Side-chain changes in a minibinder against a DUF7352 domain-containing protein

An arginine in a loop, next to an aspartate, marked this site on the target, a DUF7352 domain-containing protein. A 75-residue helical minibinder was modelled against that loop and the nearby strands. All structures and effects described here were predicted by computation and assessed at the interface, and none was measured.

Target sequence: MSKILKHYIMPSADVQHIEVPIGSQLISVIEQRDCIVVYALVDDPDREKEKVPVMCVGTGWDIKVPDDHYILRLIGTVKVGELVWHVLELQDINELPF

Starting binder sequence: QKMTAEELAELRAAQVYNKFINEREEYLADMKEHTRQVYPGYSEEEVEAEAQGIYEELLYHHVLAAIRAAIAKFQ

A model of the two together, with the target as the first chain:
Amino acid sequence: MSKILKHYIMPSADVQHIEVPIGSQLISVIEQRDCIVVYALVDDPDREKEKVPVMCVGTGWDIKVPDDHYILRLIGTVKVGELVWHVLELQDINELPF
Amino acid sequence: QKMTAEELAELRAAQVYNKFINEREEYLADMKEHTRQVYPGYSEEEVEAEAQGIYEELLYHHVLAAIRAAIAKFQ
Repeated sequence: MSKILKHYIMPSADVQHIEVPIGSQLISVIEQRDCIVVYALVDDPDREKEKVPVMCVGTGWDIKVPDDHYILRLIGTVKVGELVWHVLELQDINELPF
Repeated sequence: QKMTAEELAELRAAQVYNKFINEREEYLADMKEHTRQVYPGYSEEEVEAEAQGIYEELLYHHVLAAIRAAIAKFQ
């Protein structure tokens, strides 16, 4: 049975990881209490976790994606205080399904 | 009279810091609820430790982000 669970994201351009059950999808982002919150569609919260790499970048910043990753997609964009953050899901090249 | 980049950075850092301190219990309550949903096997002690860690990381990174944004306004 699917659920939508929230995950706090650090406002940092460094690569960070969200732990979600295998097969979960990162589906949206909102501002909540001046924090960046990513929502995941989760089939089973008891399933073993995987680490999904993400980055938060401000508008106009240089984006420094590690050589072993690429930008998979934009999850969403939110304004927090004076900054507009773009939340990007990455893909680790070494973890490609094929 | 115009603010310097340093004065603006200090003001914005203080605003973020004060918000996190003033709303600490609200942040922790939400982070505990989040932790229970993500890690349903955690004890309450583990939930508390995780929530405290999330709170401290958010405070630190939001203060840094506020400083960076203030400095960028002078570009």

Initially, the binder's first helix ran past the target's R33 and D34 and along the strand from L5 to Y8, while its second helix covered the target's M10 and P11. Each variant was built on the running best and compared with it. Mutated positions always refer to the binder.

The first variant, V to N at position 38 with E to K at position 57, was favored by the calculation. Near the end of the first helix, valine had rested against the target's H7. Asparagine kept the backbone hydrogen bond to target K49, touched L5, and added hydrogen bonds to H7 and the K6 backbone. Either residue at position 57 lay against target M10. An amide suits the polar groups along a strand and plausibly explained the gain, although it was not tested alone. Both mutations were carried forward.

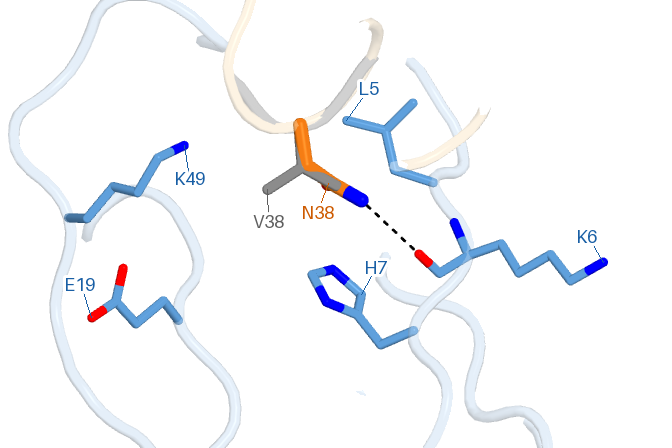
V to N at position 38 near target L5, K6, H7, E19 and K49, with the old side chain gray, the new one orange and target residues blue. These views use one predicted model apiece and draw its polar contacts as dashes; the text follows the consensus of the predictions, so the two can differ.

H to N at position 61 left the score essentially unchanged. Asparagine met the target's M10 and P11 just as histidine had, suggesting that this second-helix position did not need a ring. The running best was retained.

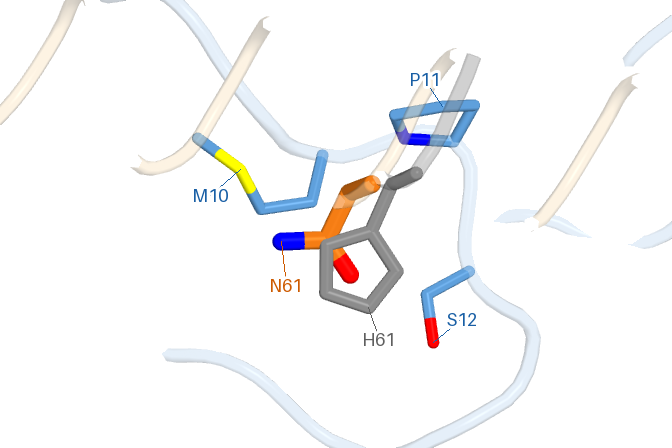
H to N at position 61 beside target M10, P11 and S12.

K to A at position 19 was predicted to impair binding. The lysine had lain along the target's R33 and D34 and formed a salt bridge with D34. Alanine, short and uncharged, made no lasting contact, and the binder's E26 also lost touch with R33. Losing the charge pair and the packing around it probably accounted for the decline.

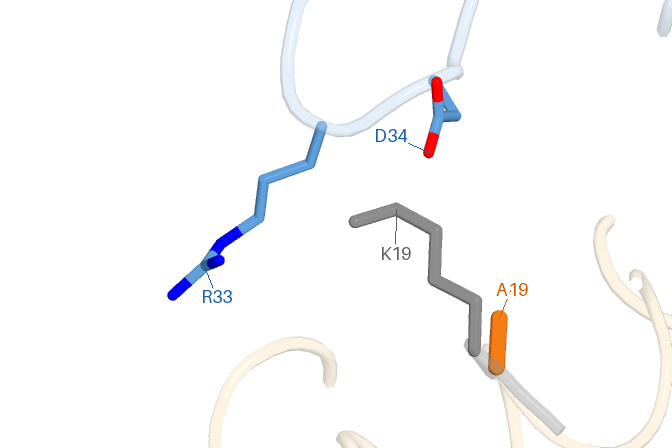
K to A at position 19 beside target R33 and D34.

A variant combining E to Q at position 23 with D to I at position 30 was strongly disfavored by the calculation. No reliable complex was predicted. The binder's E23 had formed a salt bridge with target R33, while its D30 had paired with target K6 and hydrogen-bonded to Y8. Removing two acids from a helix facing basic residues was a likely cause, but their contributions could not be separated.

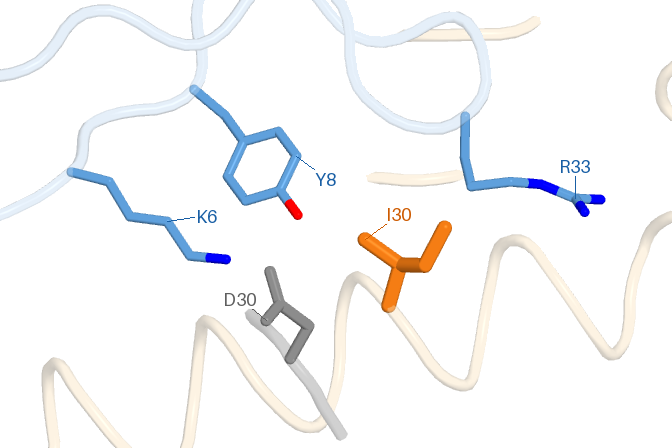
D to I at position 30 with target K6, Y8 and R33.

Q to D at position 37 with L to A at position 58 made no appreciable difference to the score. The aspartate only grazed target L5, against which glutamine had packed, and alanine kept the leucine's contact with target M10 but not Y8. Elsewhere, the binder's D30 traded target K6 and Y8 for R33, its H34 reached Y8, and its H62 reached I36. These adjustments may have offset the losses. Neither mutation was kept.

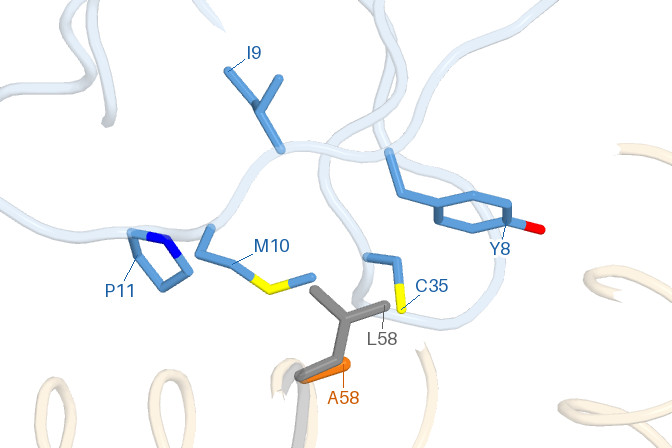
L to A at position 58 among target Y8, I9, M10, P11 and C35.

The calculation was also indifferent to K to R at position 19 with H to D at position 34. Arginine preserved the salt bridge to target D34 but brought its positive charge close to target R33. The new aspartate added a salt bridge to target K6, which histidine had simply packed against. Attraction and repulsion may have cancelled, and the running best stood.

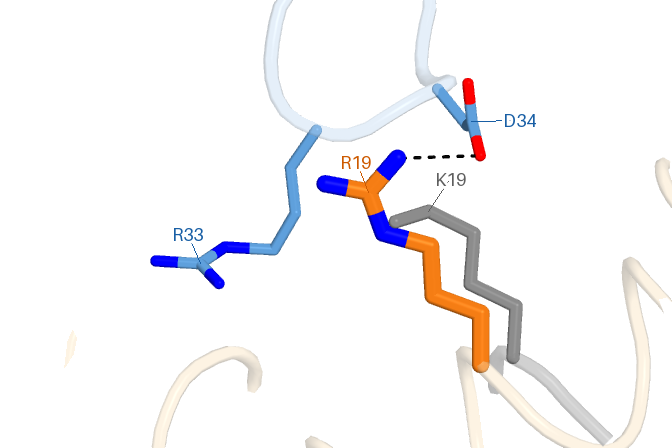
K to R at position 19 beside target R33 and D34.

K to R at position 32 was neutral by the score. Neither side chain at this first-helix position engaged the target consistently, and the exchange preserved the charge, so there was little for the interface to register.

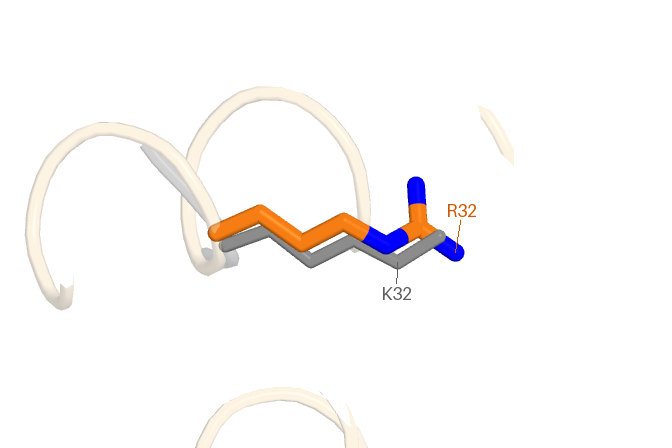
K to R at position 32, with no target residue near enough to be drawn.

K to R at position 57 together with L to F at position 58 proved far inferior by the score. The binder could no longer be placed with confidence. The lysine had touched target M10, and the leucine had sat against both Y8 and M10. A rigid aromatic ring may have crowded that space, although the arginine could also have contributed.

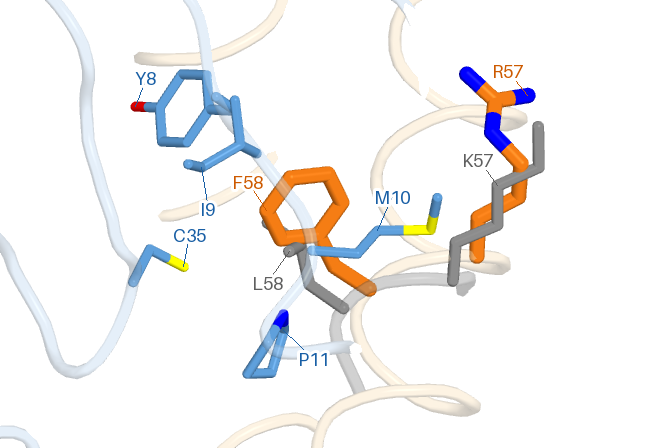
L to F at position 58 and K to R at position 57, with target Y8, I9, M10, P11 and C35.

K to P at position 19 with M to V at position 31 was predicted to impair binding severely. The modelled arrangement became unreliable. Proline could not supply the lysine's salt bridge to target D34, and it lacks the backbone NH needed within a helix. Valine also shortened the side chain that had packed on target Y8. Proline seemed the likelier cause, though this variant could not establish that.

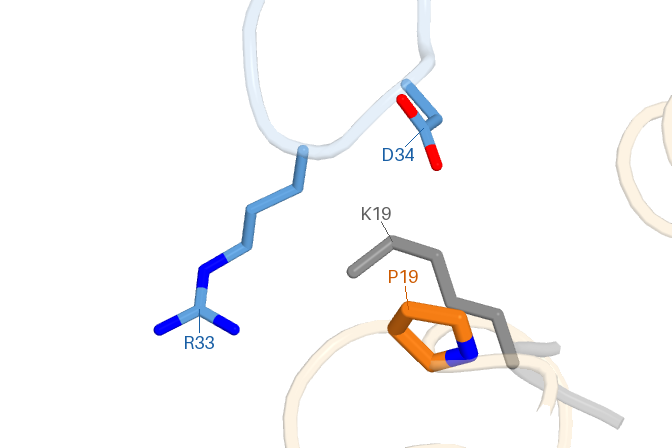
K to P at position 19 beside target R33 and D34.

The calculation strongly disfavored D to R at position 30 combined with M to Y at position 31. Again it found no dependable binding geometry. Arginine put a positive charge where aspartate had paired with target K6, and tyrosine put a bulky ring where methionine had met target Y8. Repulsion, crowding or both could have been responsible.

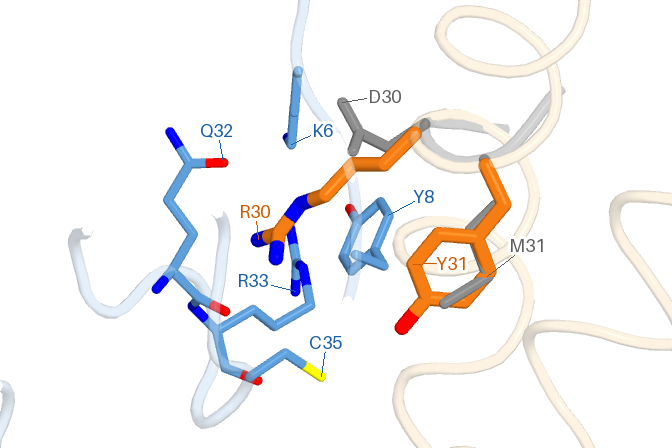
D to R at position 30 and M to Y at position 31, overlaid on the earlier design's pose, with target Y8, K6, Q32, R33 and C35.

M to I at position 31 was superior by the score. Like methionine, isoleucine packed on the target's Y8. In the second helix, the binder's L58 gained contact with target C35 while its I54 left Y8. A branched, less flexible side chain may have fitted the ring more snugly, but the contacts did not clearly explain the gain. This variant became the running best.

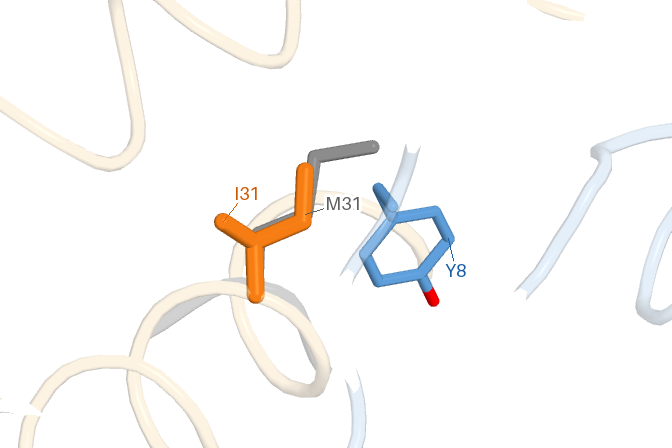
M to I at position 31 against target Y8.

Y to A at position 27 with L to N at position 58 was markedly inferior by the score. The tyrosine had hydrogen-bonded to the backbone of target R33 and packed against R33 and C35, whereas alanine scarcely reached R33. Asparagine retained the leucine's contact with target C35 but lost Y8 and M10, and the binder's E23 lost its salt bridge to R33. Since alanine at position 58 had been tolerated in another pair, the missing tyrosine or a polar amide on a hydrophobic patch seemed likelier causes than reduced bulk at position 58.

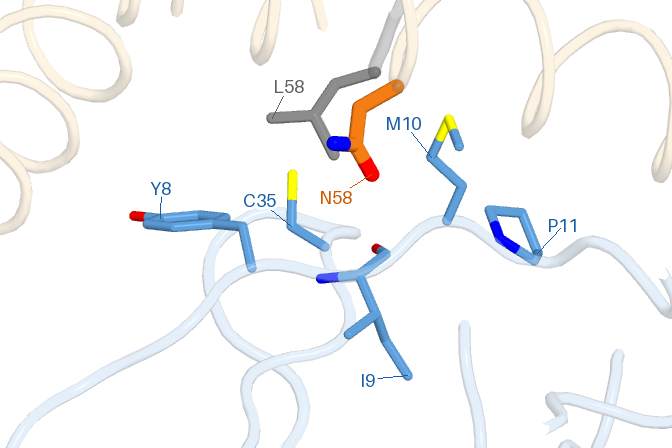
L to N at position 58 among target Y8, I9, M10, P11 and C35.

E to K at position 6 with K to L at position 73 had no clear effect on predicted binding. These positions lay near opposite ends of the binder, and neither held a persistent target contact before or after mutation. They were not carried forward.

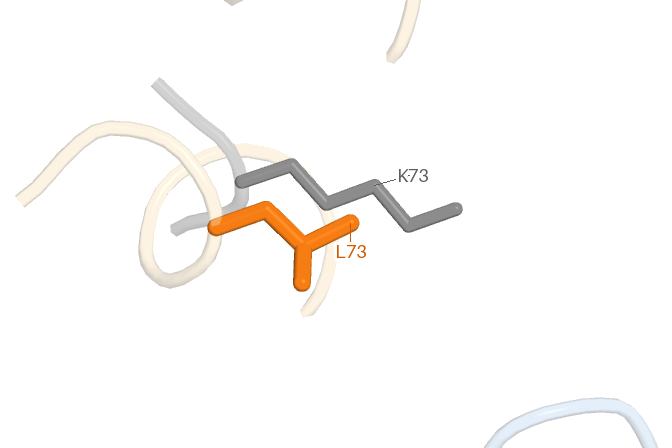
K to L at position 73, with no target residue near enough to be drawn.

E to W at position 26 scored about level with the running best. Tryptophan lay against target R33, as glutamate had, while the binder's K19 lost its contact with that arginine. An indole can stack on a guanidinium group, but here it brought no net advantage and was not kept.

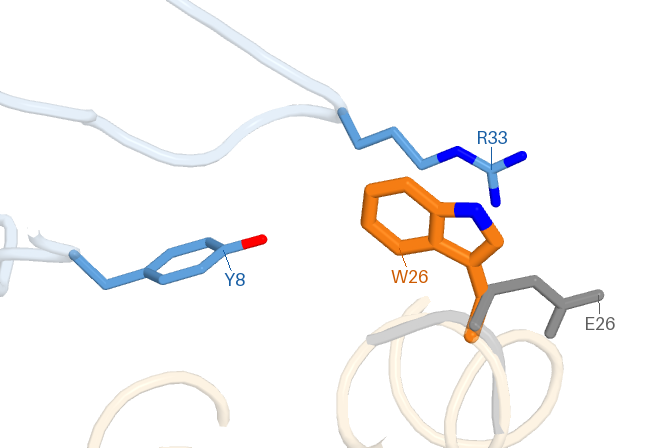
E to W at position 26 with target Y8 and R33.

A variant carrying Y to F at position 27 and N to D at position 38 was heavily disfavored by the calculation. Phenylalanine still packed on target R33 and C35 but, lacking the hydroxyl, lost the hydrogen bond to the R33 backbone. Aspartate kept only the backbone bond to target K49, giving up L5, K6 and H7. Both mutations removed a side-chain hydrogen-bond donor, which suggested that similar shape was not enough at one or both positions.

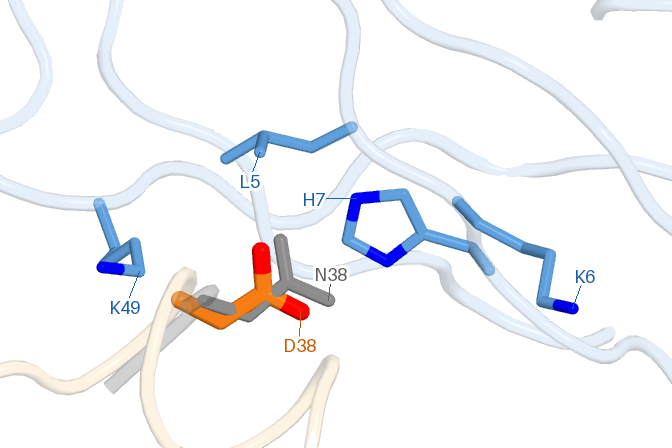
N to D at position 38 near target L5, K6, H7 and K49.

D to Q at position 30 was predicted to impair binding greatly. No trustworthy placement of the binder emerged. Glutamine is longer and neutral, so it could not reproduce the aspartate's salt bridge to target K6. This lone mutation isolated position 30 and, with the isoleucine and arginine variants, suggested a need for a short acid near the target's K6 and R33.

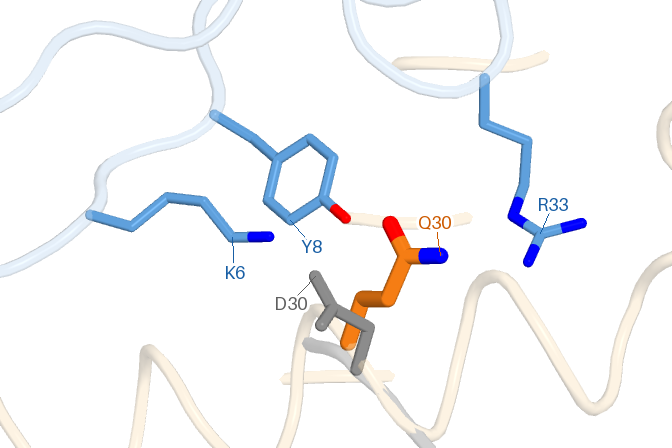
D to Q at position 30, overlaid on the earlier design's pose, with target K6, Y8 and R33.

E to Y at both positions 23 and 26 was inferior by the score. The tyrosine at position 23 lost the glutamate's salt bridge to target R33 and found no stable partner, while the one at position 26 still packed on R33. The binder's D30 gained a bridge to R33, but its K19 and Y27 stopped packing there. Because position 26 had accepted tryptophan, the lost acid at position 23 was the more probable cause.

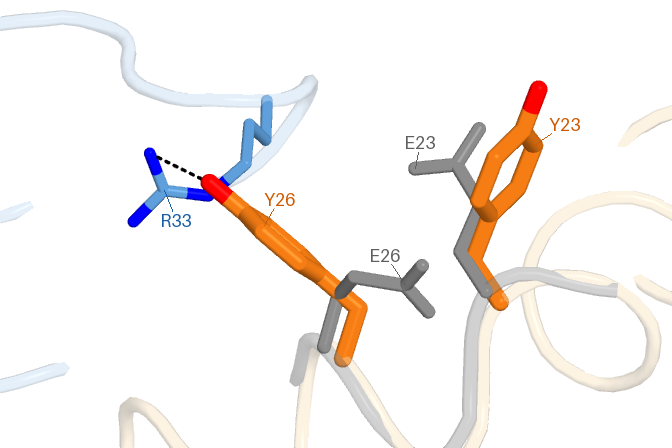
E to Y at positions 23 and 26 around target R33.

H to A at position 34 with L to I at position 59 was predicted to improve binding. Alanine still touched target K6, and neither residue at position 59 made steady contact with the target. The binder's D30 exchanged target K6 and Y8 for a salt bridge with R33, its I54 returned to Y8, and its H62 left C35. A smaller residue at position 34 may have let the helix settle, but the contacts did not identify which mutation helped. Both were carried forward.

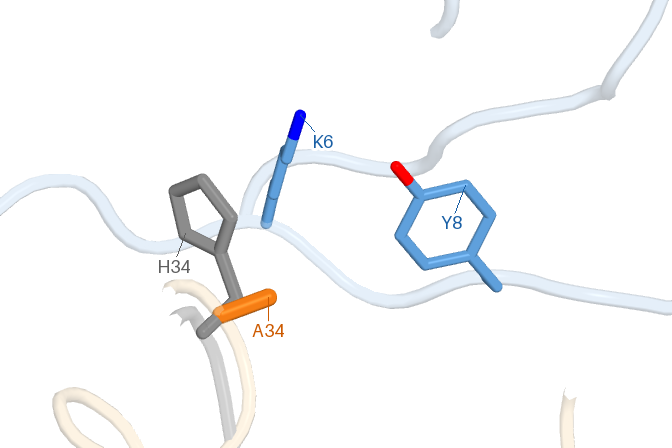
H to A at position 34 near target K6 and Y8.

That variant was the best overall, far superior to the start by the score and with a confidently predicted interface. It carried five mutations: M to I at position 31, H to A at 34, V to N at 38, E to K at 57 and L to I at 59.

Final binder sequence: QKMTAEELAELRAAQVYNKFINEREEYLADIKEATRQNYPGYSEEEVEAEAQGIYEKLIYHHVLAAIRAAIAKFQ

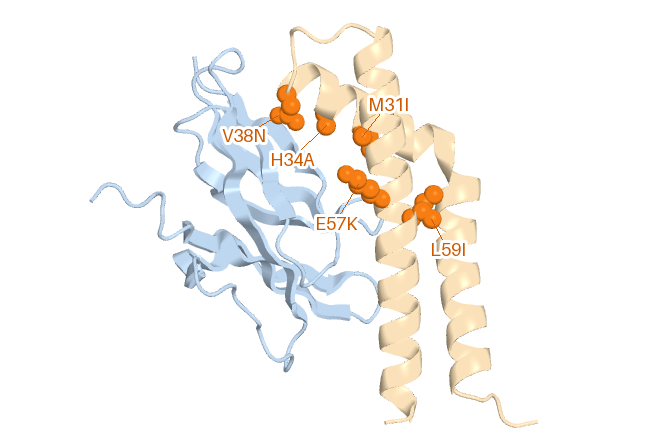
The final complex, with the target pale blue, the binder pale orange and side chains that differ from the start as orange spheres.

Taken together, the predictions favored a first helix that complemented the target's charged loop: a basic residue at position 19 for target D34, glutamate at 23 and tyrosine at 27 for target R33, and aspartate at 30, which could pair with either K6 or R33. Along the strand, they favored isoleucine at position 31 against target Y8 and asparagine at 38 for hydrogen bonds to H7 and the K6 backbone, with a small residue acceptable at 34. In the second helix, leucine at position 58 spanned target Y8, M10 and C35. Positions 26, 32 and 61 tolerated the substitutions tried.

The clearest changes to avoid, according to the predictions, were removing the basic side chain at position 19 and replacing the aspartate at 30. Paired mutations also argued, less directly, against losing the acid at 23 or the hydrogen-bond donors at 27 and 38, against proline within the first helix, and against aromatic bulk at 31 or 58.